The target is a carrier domain-containing protein from Streptomyces.

Target sequence: MADITVQDFDEATLADLVHEYFQVPRDQLHAVATLDELGLDSLALMELMVVLEERSGMELLDRLKDLSLVSTLRDAAQVIKEAVDASARKAVVSHPAGLPNPAA

Starting minibinder sequence: SRIERFIGTAQYLAGRFPEDTEIVITSKKIISLLRKLEAGDESVKASLREQKRLLKEAVKKSPLVTPAEAVFFNYLYDTLDSILNN

Predicted structure:
């Protein structure tokens, strides 16, 4: 099961997701294969972006503009990892630093 | 179906904009026409092409569309072209 809320989104996680959602055989899921070479089209790419946001619960779309059909699996995974990591950091920072300050 | 899958992505993207924008109004018309096309009404294709043109113009003119959203709209146009040419 591909879990994009894991702290380390990687090629294997993306490969699992592409296999599960778009029925791409695992023996085609090489790091240097582009998304269009794996059989994804513009509709599939749009669906991938939606799935990433829905499963993560994060606002990712504005961080995914560099994701394209000519991205390799490796490059796409890195773009997604950076988007997830940046969104996760924003969520942590947005919690107020209002831990009770006892007696200081 | 490809049409149902497309409708889902179009609704997602349109949902990012206020309901009274030309982007949302045109997107809803496209979705309605696509449901008729899926039901077998091939006569709606000319209307779909016109609504696609209007959506592209609305996106180009809108100050609300981010660069990432513009990229997403380009994928939406490509997918709609694919549907219309099959």
């Amino acid at each position: 099961m591909a879990d994009i809320t894991v702290q380390d989104f990687d090629e294997a996680t993306l490969a699992d997701l592409v296999h599960e959602y778009f029925q791409v055989p695992r023996d085609q899921l090489h790091a240097v294969a582009t998304l269009d070479e794996l059989g994804l089209d513009s509709l599939a790419l749009m669906e991938l972006m939606v799935v990433l946001e829905e499963r993560s619960g994060m606002e990712l779309l504005d961080r995914l503009k560099d994701l394209s059909l000519v991205s390799t699996l490796r490059d796409a995974a890195q773009v997604i990892k950076e988007a997830v990591d940046a969104s996760a950091r924003k969520a942590v920072v947005s919690h107020p630093a209002g831990l009770p300050n006892p007696a200081a | 179906s490809r049409i149902e899958r497309f409708i889902g992505t179009a609704q997602y993207l349109a949902g990012r904009f206020p309901e009274d924008t030309e982007i949302v109004i045109t997107s809803k018309k496209i979705i309605s026409l696509l449901r008729k096309l899926e039901a077998g009404d091939e006569s709606v294709k000319a209307s779909l092409r016109e609504q696609k043109r209007l959506l592209k113009e609305a996106v180009k003119k809108s100050p609300l569309v981010t660069p990432a959203e513009a990229v997403f709209f380009n994928y939406l146009y490509d997918t709609l072209d694919s549907i219309l040419n099959n």

Every structure and binding outcome here is a computed prediction rather than a measurement.

## Step 1: Two arginines

Binder R2 forms a salt bridge with target D41 and touches L43, while binder R16 rests against target L61. Is a variant with R2→E and R16→K likely to gain or lose affinity?

Result: Likely to lose a great deal. K16 keeps target L61 and adds a salt bridge to E53, but E2 puts a negative charge beside target D41. That repulsion probably outweighs the new pairing.

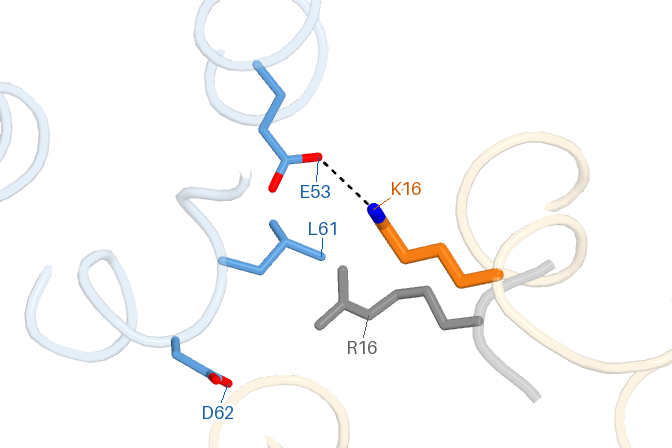
R16→K, with the old side chain gray, the new one orange, and target E53, L61 and D62 blue. Only one of the repeated predictions is pictured each time, with dashes for its possible hydrogen bonds; the text goes by what most predictions agree on, which may be fewer bonds.

## Step 2: Positions 2 and 72

Binder F72 sits against target M46, M49 and L61. In what direction, if any, would binding move with F72→Q, plus R2→K beside target D41?

Result: Sharply downward, the prediction says. No reliable bound arrangement emerges. Lysine preserves the charge, so the likelier culprit is polar glutamine facing a hydrophobic patch.

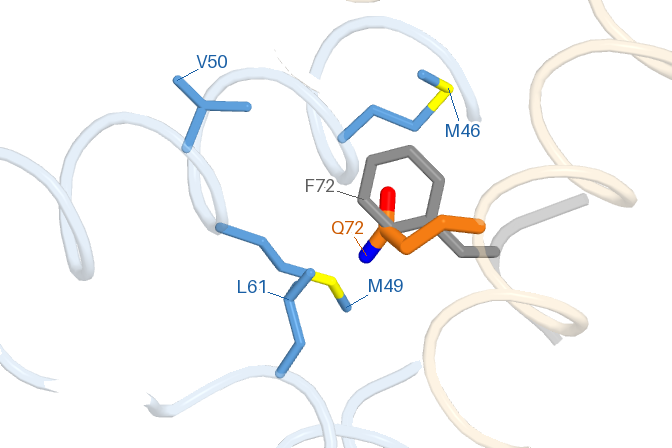
F72→Q with target M46, M49, V50 and L61.

## Step 3: Leucine and histidine

Binder Y75 touches target S42, L45 and M46. Does Y75→H, together with R2→L at the salt bridge to target D41, compromise recognition?

Result: Yes, predicted recognition suffers badly. L2 loses the bridge, although binder R5 picks up D41. H75 hydrogen-bonds to target S42 but lets go of L45, so poorer hydrophobic packing may contribute.

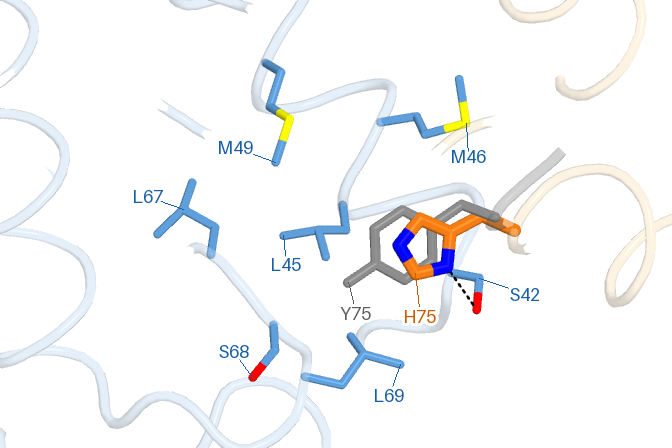
Y75→H with target S42, L45, M46 and M49.

## Step 4: Branched side chains

Binder A68 touches target D62, and Y75 covers target S42, L45 and M46. Do A68→V and Y75→I make a better, worse or equivalent binder?

Result: A worse binder, as modelled. V68 adds target L61, while I75 trades target L45 for L43. Isoleucine branches close to the backbone and may be an awkward shape here.

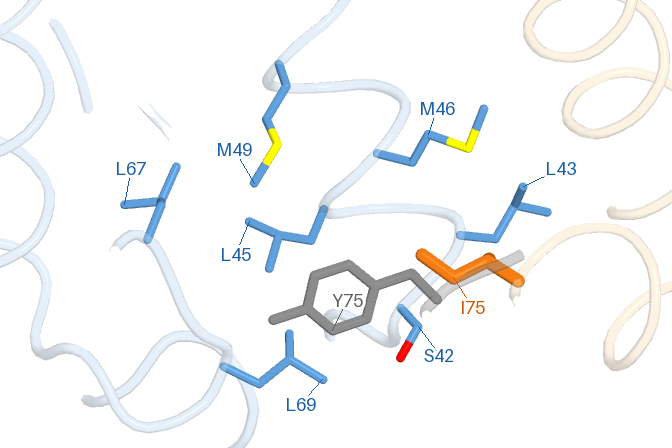
Y75→I with target S42, L43, L45 and M46.

## Step 5: Two threonines

Binder T9 touches target M46 and E47. Binder T79 meets target L43 and M46 and hydrogen-bonds to the L43 backbone. What would you anticipate from T9→Y with T79→Y?

Result: A steep decline in predicted binding. The complex is too uncertain to read contacts from. Two large rings may crowd the interface, and the threonine's hydrogen bond is presumably lost.

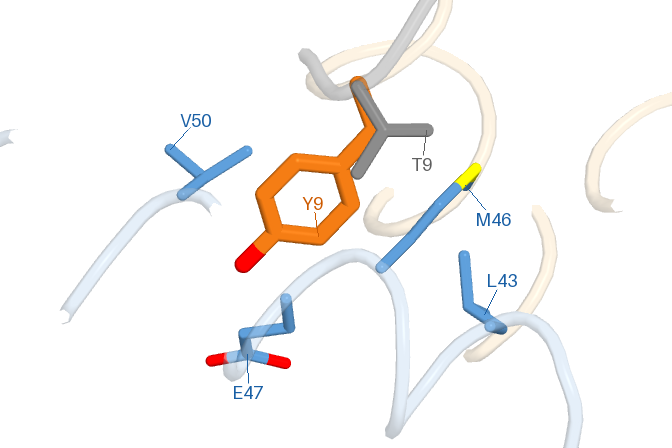
T9→Y with target L43, M46, E47 and V50.

## Step 6: Positions 16 and 68

Binder R16 and A68 touch target L61 and D62, respectively. Do R16→K and A68→G raise, lower or preserve binding?

Result: They raise predicted binding, and this variant becomes the running best. K16 keeps L61 and forms a salt bridge with target E53, while the G68 backbone hydrogen-bonds to D62. Binder E69 no longer sits close to that like-charged aspartate, and binder L76 reaches target M46. Better charge matching may explain the gain.

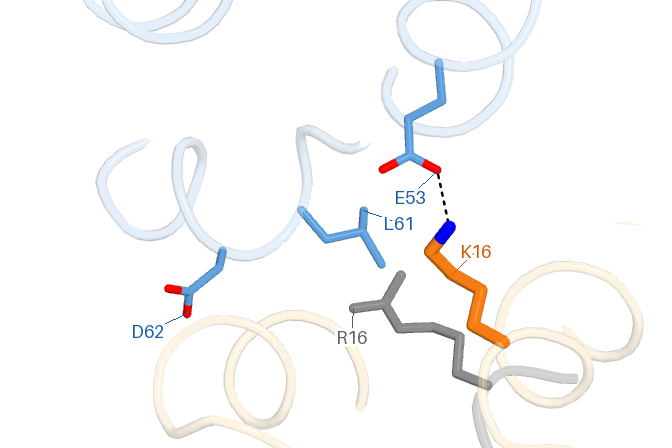
R16→K with target E53, L61 and D62.

## Step 7: Along helix 4

Binder G68 now bonds to target D62, and L76 leans on target M46. Are G68→R and L76→Q likely to gain or lose affinity?

Result: Likely to lose heavily. The binder finds no convincing placement. Arginine may not fit where the backbone approaches D62, and glutamine is a less natural partner for methionine than leucine is.

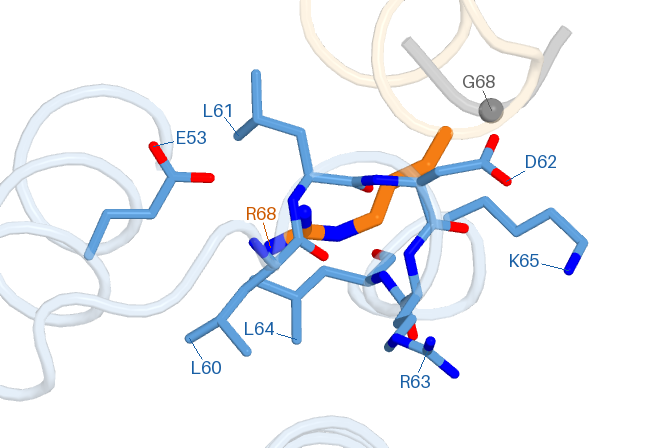
G68→R, laid onto the earlier design's pose, with target L61, D62, R63 and K65.

## Step 8: Positions 16 and 71

Binder K16 pairs with target E53 and touches L61, while binder V71 only grazes target K65. Which way, if any, would K16→Y and V71→A move binding?

Result: Predicted binding stays about where it is, and the running best stands. Y16 hydrogen-bonds to E53 and still meets L61, apparently covering both of lysine's jobs. A71 makes no lasting target contact.

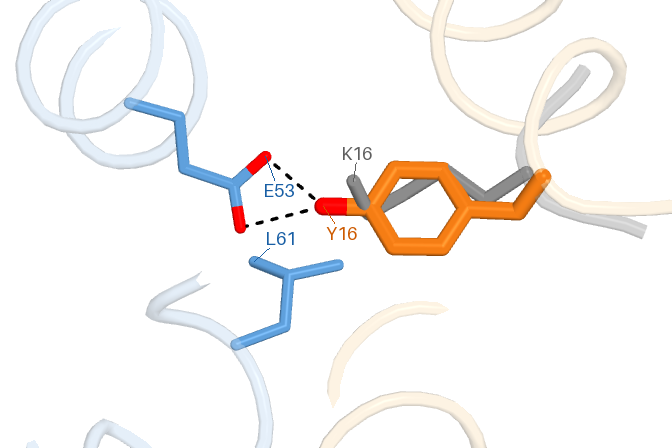
K16→Y with target E53 and L61.

## Step 9: Two isoleucines

Binder R5 touches target L43 and forms a salt bridge with E47. Binder Y75 covers target S42, L45 and M46, and here also hydrogen-bonds to the target's L67 backbone. Do R5→I and Y75→I compromise recognition?

Result: Yes, severely, in the model. I5 keeps its packing without the bridge, I75 loses L45 and L67, and binder T79 loses its hydrogen bond. These losses probably add up.

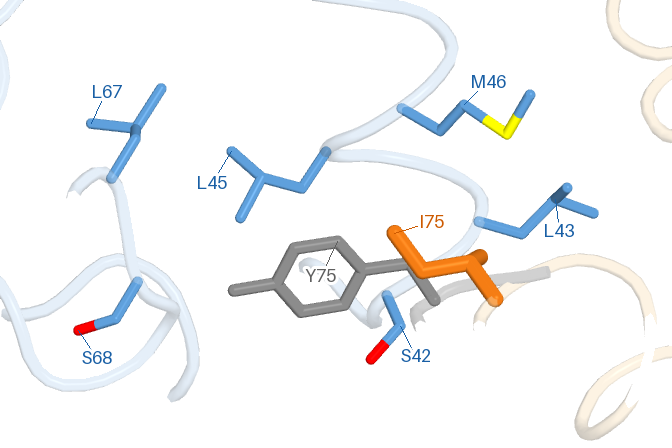
Y75→I with target S42, L45, M46 and L67.

## Step 10: Positions 9 and 71

Binder T9 lies against target M46 and E47, and V71 brushes target K65. Is the binder better, worse or equivalent with T9→W and V71→E?

Result: Predicted to be far worse, with no dependable bound structure. Tryptophan may be too bulky, though the added negative charge could also be responsible.

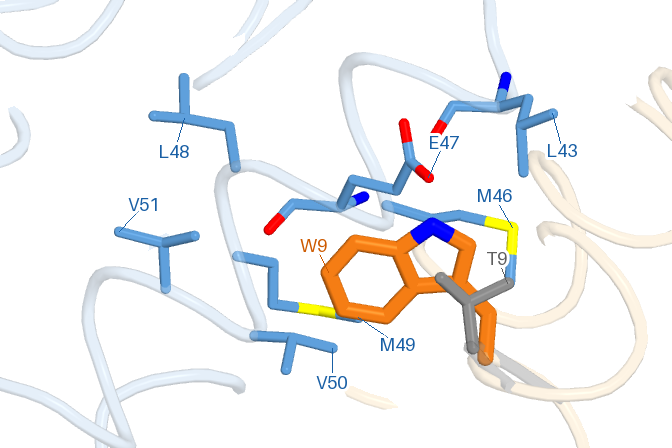
T9→W, laid onto the earlier design's pose, with target L43, M46, E47 and V50.

## Step 11: Two phenylalanines

In the running best, F6 touches target L43, and F72 touches target M49 and L61. What would you expect from F6→W and F72→Y?

Result: A large decline in computed binding. W6 hardly reaches L43, while Y72 keeps both partners and adds target M46. The contacts do not explain so large a drop, though burying tyrosine's hydroxyl could be costly.

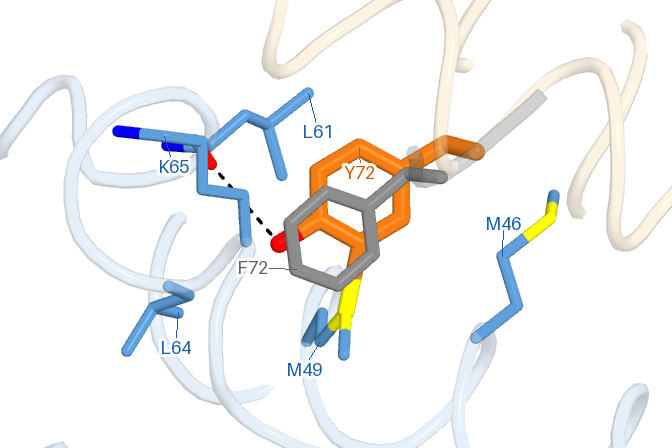
F72→Y with target M46, M49 and L61.

## Step 12: Positions 10 and 75

Binder A10 has no consistent target contact, whereas Y75 meets target S42, L45, M46 and the L67 backbone. Do A10→I and Y75→L raise, lower or preserve binding?

Result: They raise it in the prediction, and both join the running best. L75 gives up the backbone bond but keeps the other partners and adds target M49. Leucine seems to suit this hydrophobic patch, holding L45 where histidine and isoleucine do not. I10 stays off the target, though it could help indirectly.

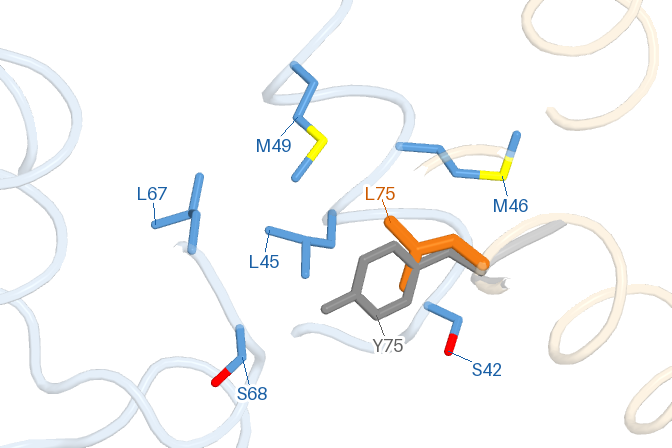
Y75→L with target S42, L45, M46 and M49.

## Step 13: Positions 13 and 69

Binder L13 just skims target L61, and E69 lightly touches target L61 and D62. Are L13→I and E69→K likely to gain or lose affinity?

Result: Likely to gain, and both are carried forward. K69 settles against L61 and forms a salt bridge with D62, while I13 remains peripheral. Offering the aspartate an opposite charge is the more plausible cause.

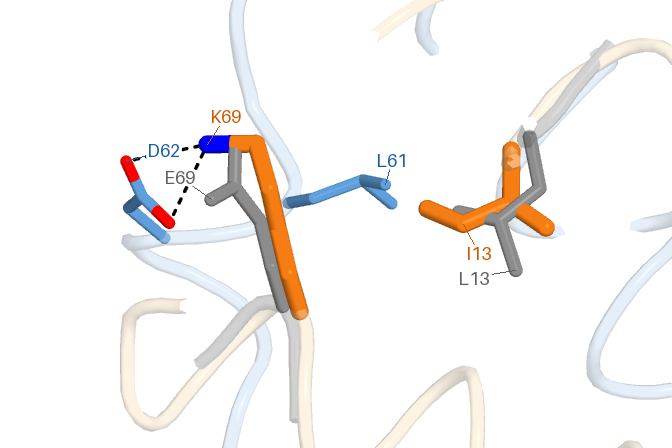
E69→K and L13→I with target L61 and D62.

## Step 14: Helix 1 and a loop

Binder R5 touches target L43 and pairs with E47. In a binder loop, T66 hydrogen-bonds to target D62. In what direction, if any, would R5→H and T66→K move binding?

Result: Neither way appreciably, as computed, so neither is kept. H5 hydrogen-bonds to E47. K66 touches D62 without a hydrogen bond, but binder K69 gains a backbone hydrogen bond with that residue, which may compensate.

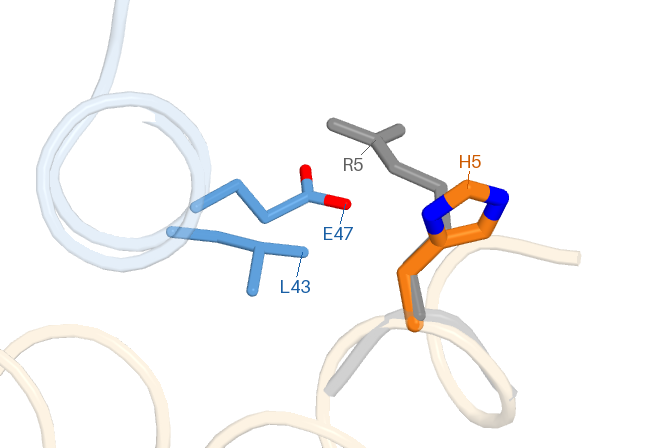
R5→H with target L43 and E47.

## Step 15: Positions 2 and 9

Binder R2 engages target D41 and L43, and T9 meets target M46 and E47. Do R2→M and T9→Y compromise recognition?

Result: No, predicted recognition is about the same, and the running best stays. M2 keeps L43 but loses the salt bridge. Y9 adds L43 and a hydrogen bond to E47, and binder D78 bonds to target S42, possibly offsetting the loss. Since tyrosine can fit here, T79→Y becomes the stronger suspect in step 5, although the surrounding sequence differs.

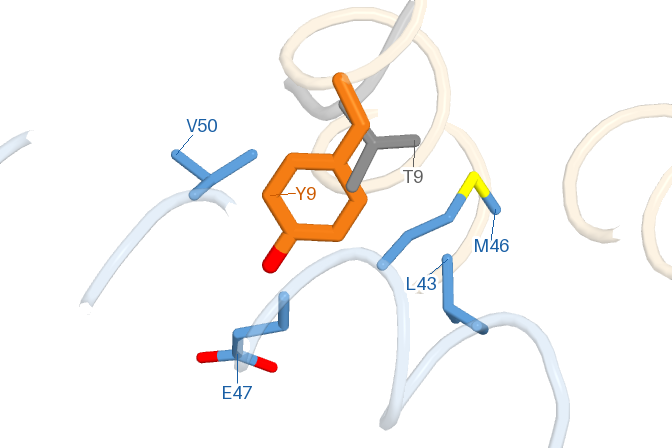
T9→Y with target L43, M46, E47 and V50.

## Step 16: Positions 66 and 75

Binder T66 hydrogen-bonds to target D62, and L75 contacts target S42, L45, M46 and M49. Do T66→Y and L75→I give a better, worse or equivalent binder?

Result: A much worse one, by prediction. The binder shifts on the target, Y66 leaves D62 and only grazes target E53, and I75 exchanges target L45 and M49 for L43. Either change could drive the shift.

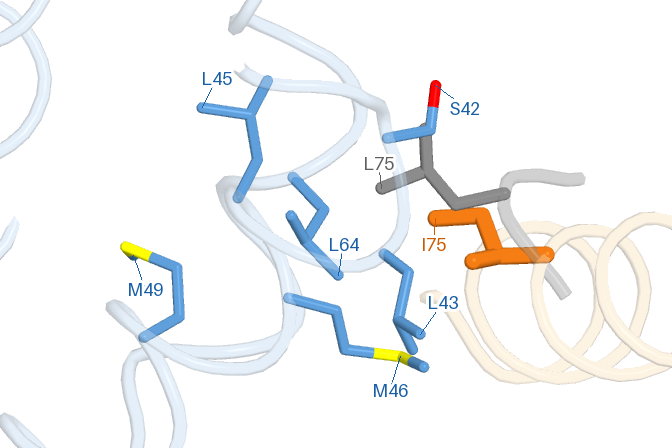
L75→I with target S42, L43, L45, M46 and M49.

## What this target wants

The overall best design comes from step 13. It carries A10→I, L13→I, R16→K, A68→G, E69→K and Y75→L, and is predicted to bind far better than the start.

Final sequence: SRIERFIGTIQYIAGKFPEDTEIVITSKKIISLLRKLEAGDESVKASLREQKRLLKEAVKKSPLVTPGKAVFFNLLYDTLDSILNN

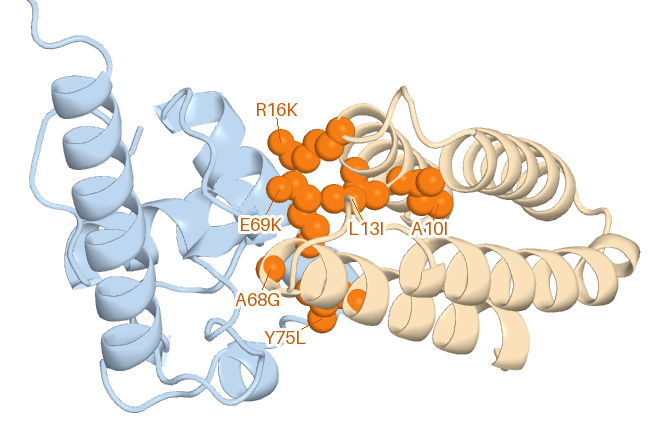
The final complex, with the target pale blue, the binder pale orange, and side chains that differ from the start as orange spheres.

Because the changes come in pairs, lessons about single positions are inferences. The predictions favor a hydrophobic center on binder helix 4, where F72, L75 and L76 together cover target L45, M46, M49, V50 and L61. Binder F6, T9 and Y12 extend that surface from helix 1, and the small polar T66 and T79 hydrogen-bond to target D62 and the L43 backbone, respectively.

Around that center, they favor positive charges facing the target's acids: binder R2 with D41, R5 with E47, K16 with E53 and K69 with D62. Glycine suits binder position 68, whose backbone meets D62. Methionine at 2, histidine at 5 and tyrosine at 9 or 16 appear tolerable in variants that form new hydrogen bonds.

The predictions argue against an acid at binder position 2, polar groups at 72 or 76, and isoleucine or histidine at 75. They also suggest avoiding tryptophan at 6 or 9 and tyrosine at 66 or 79.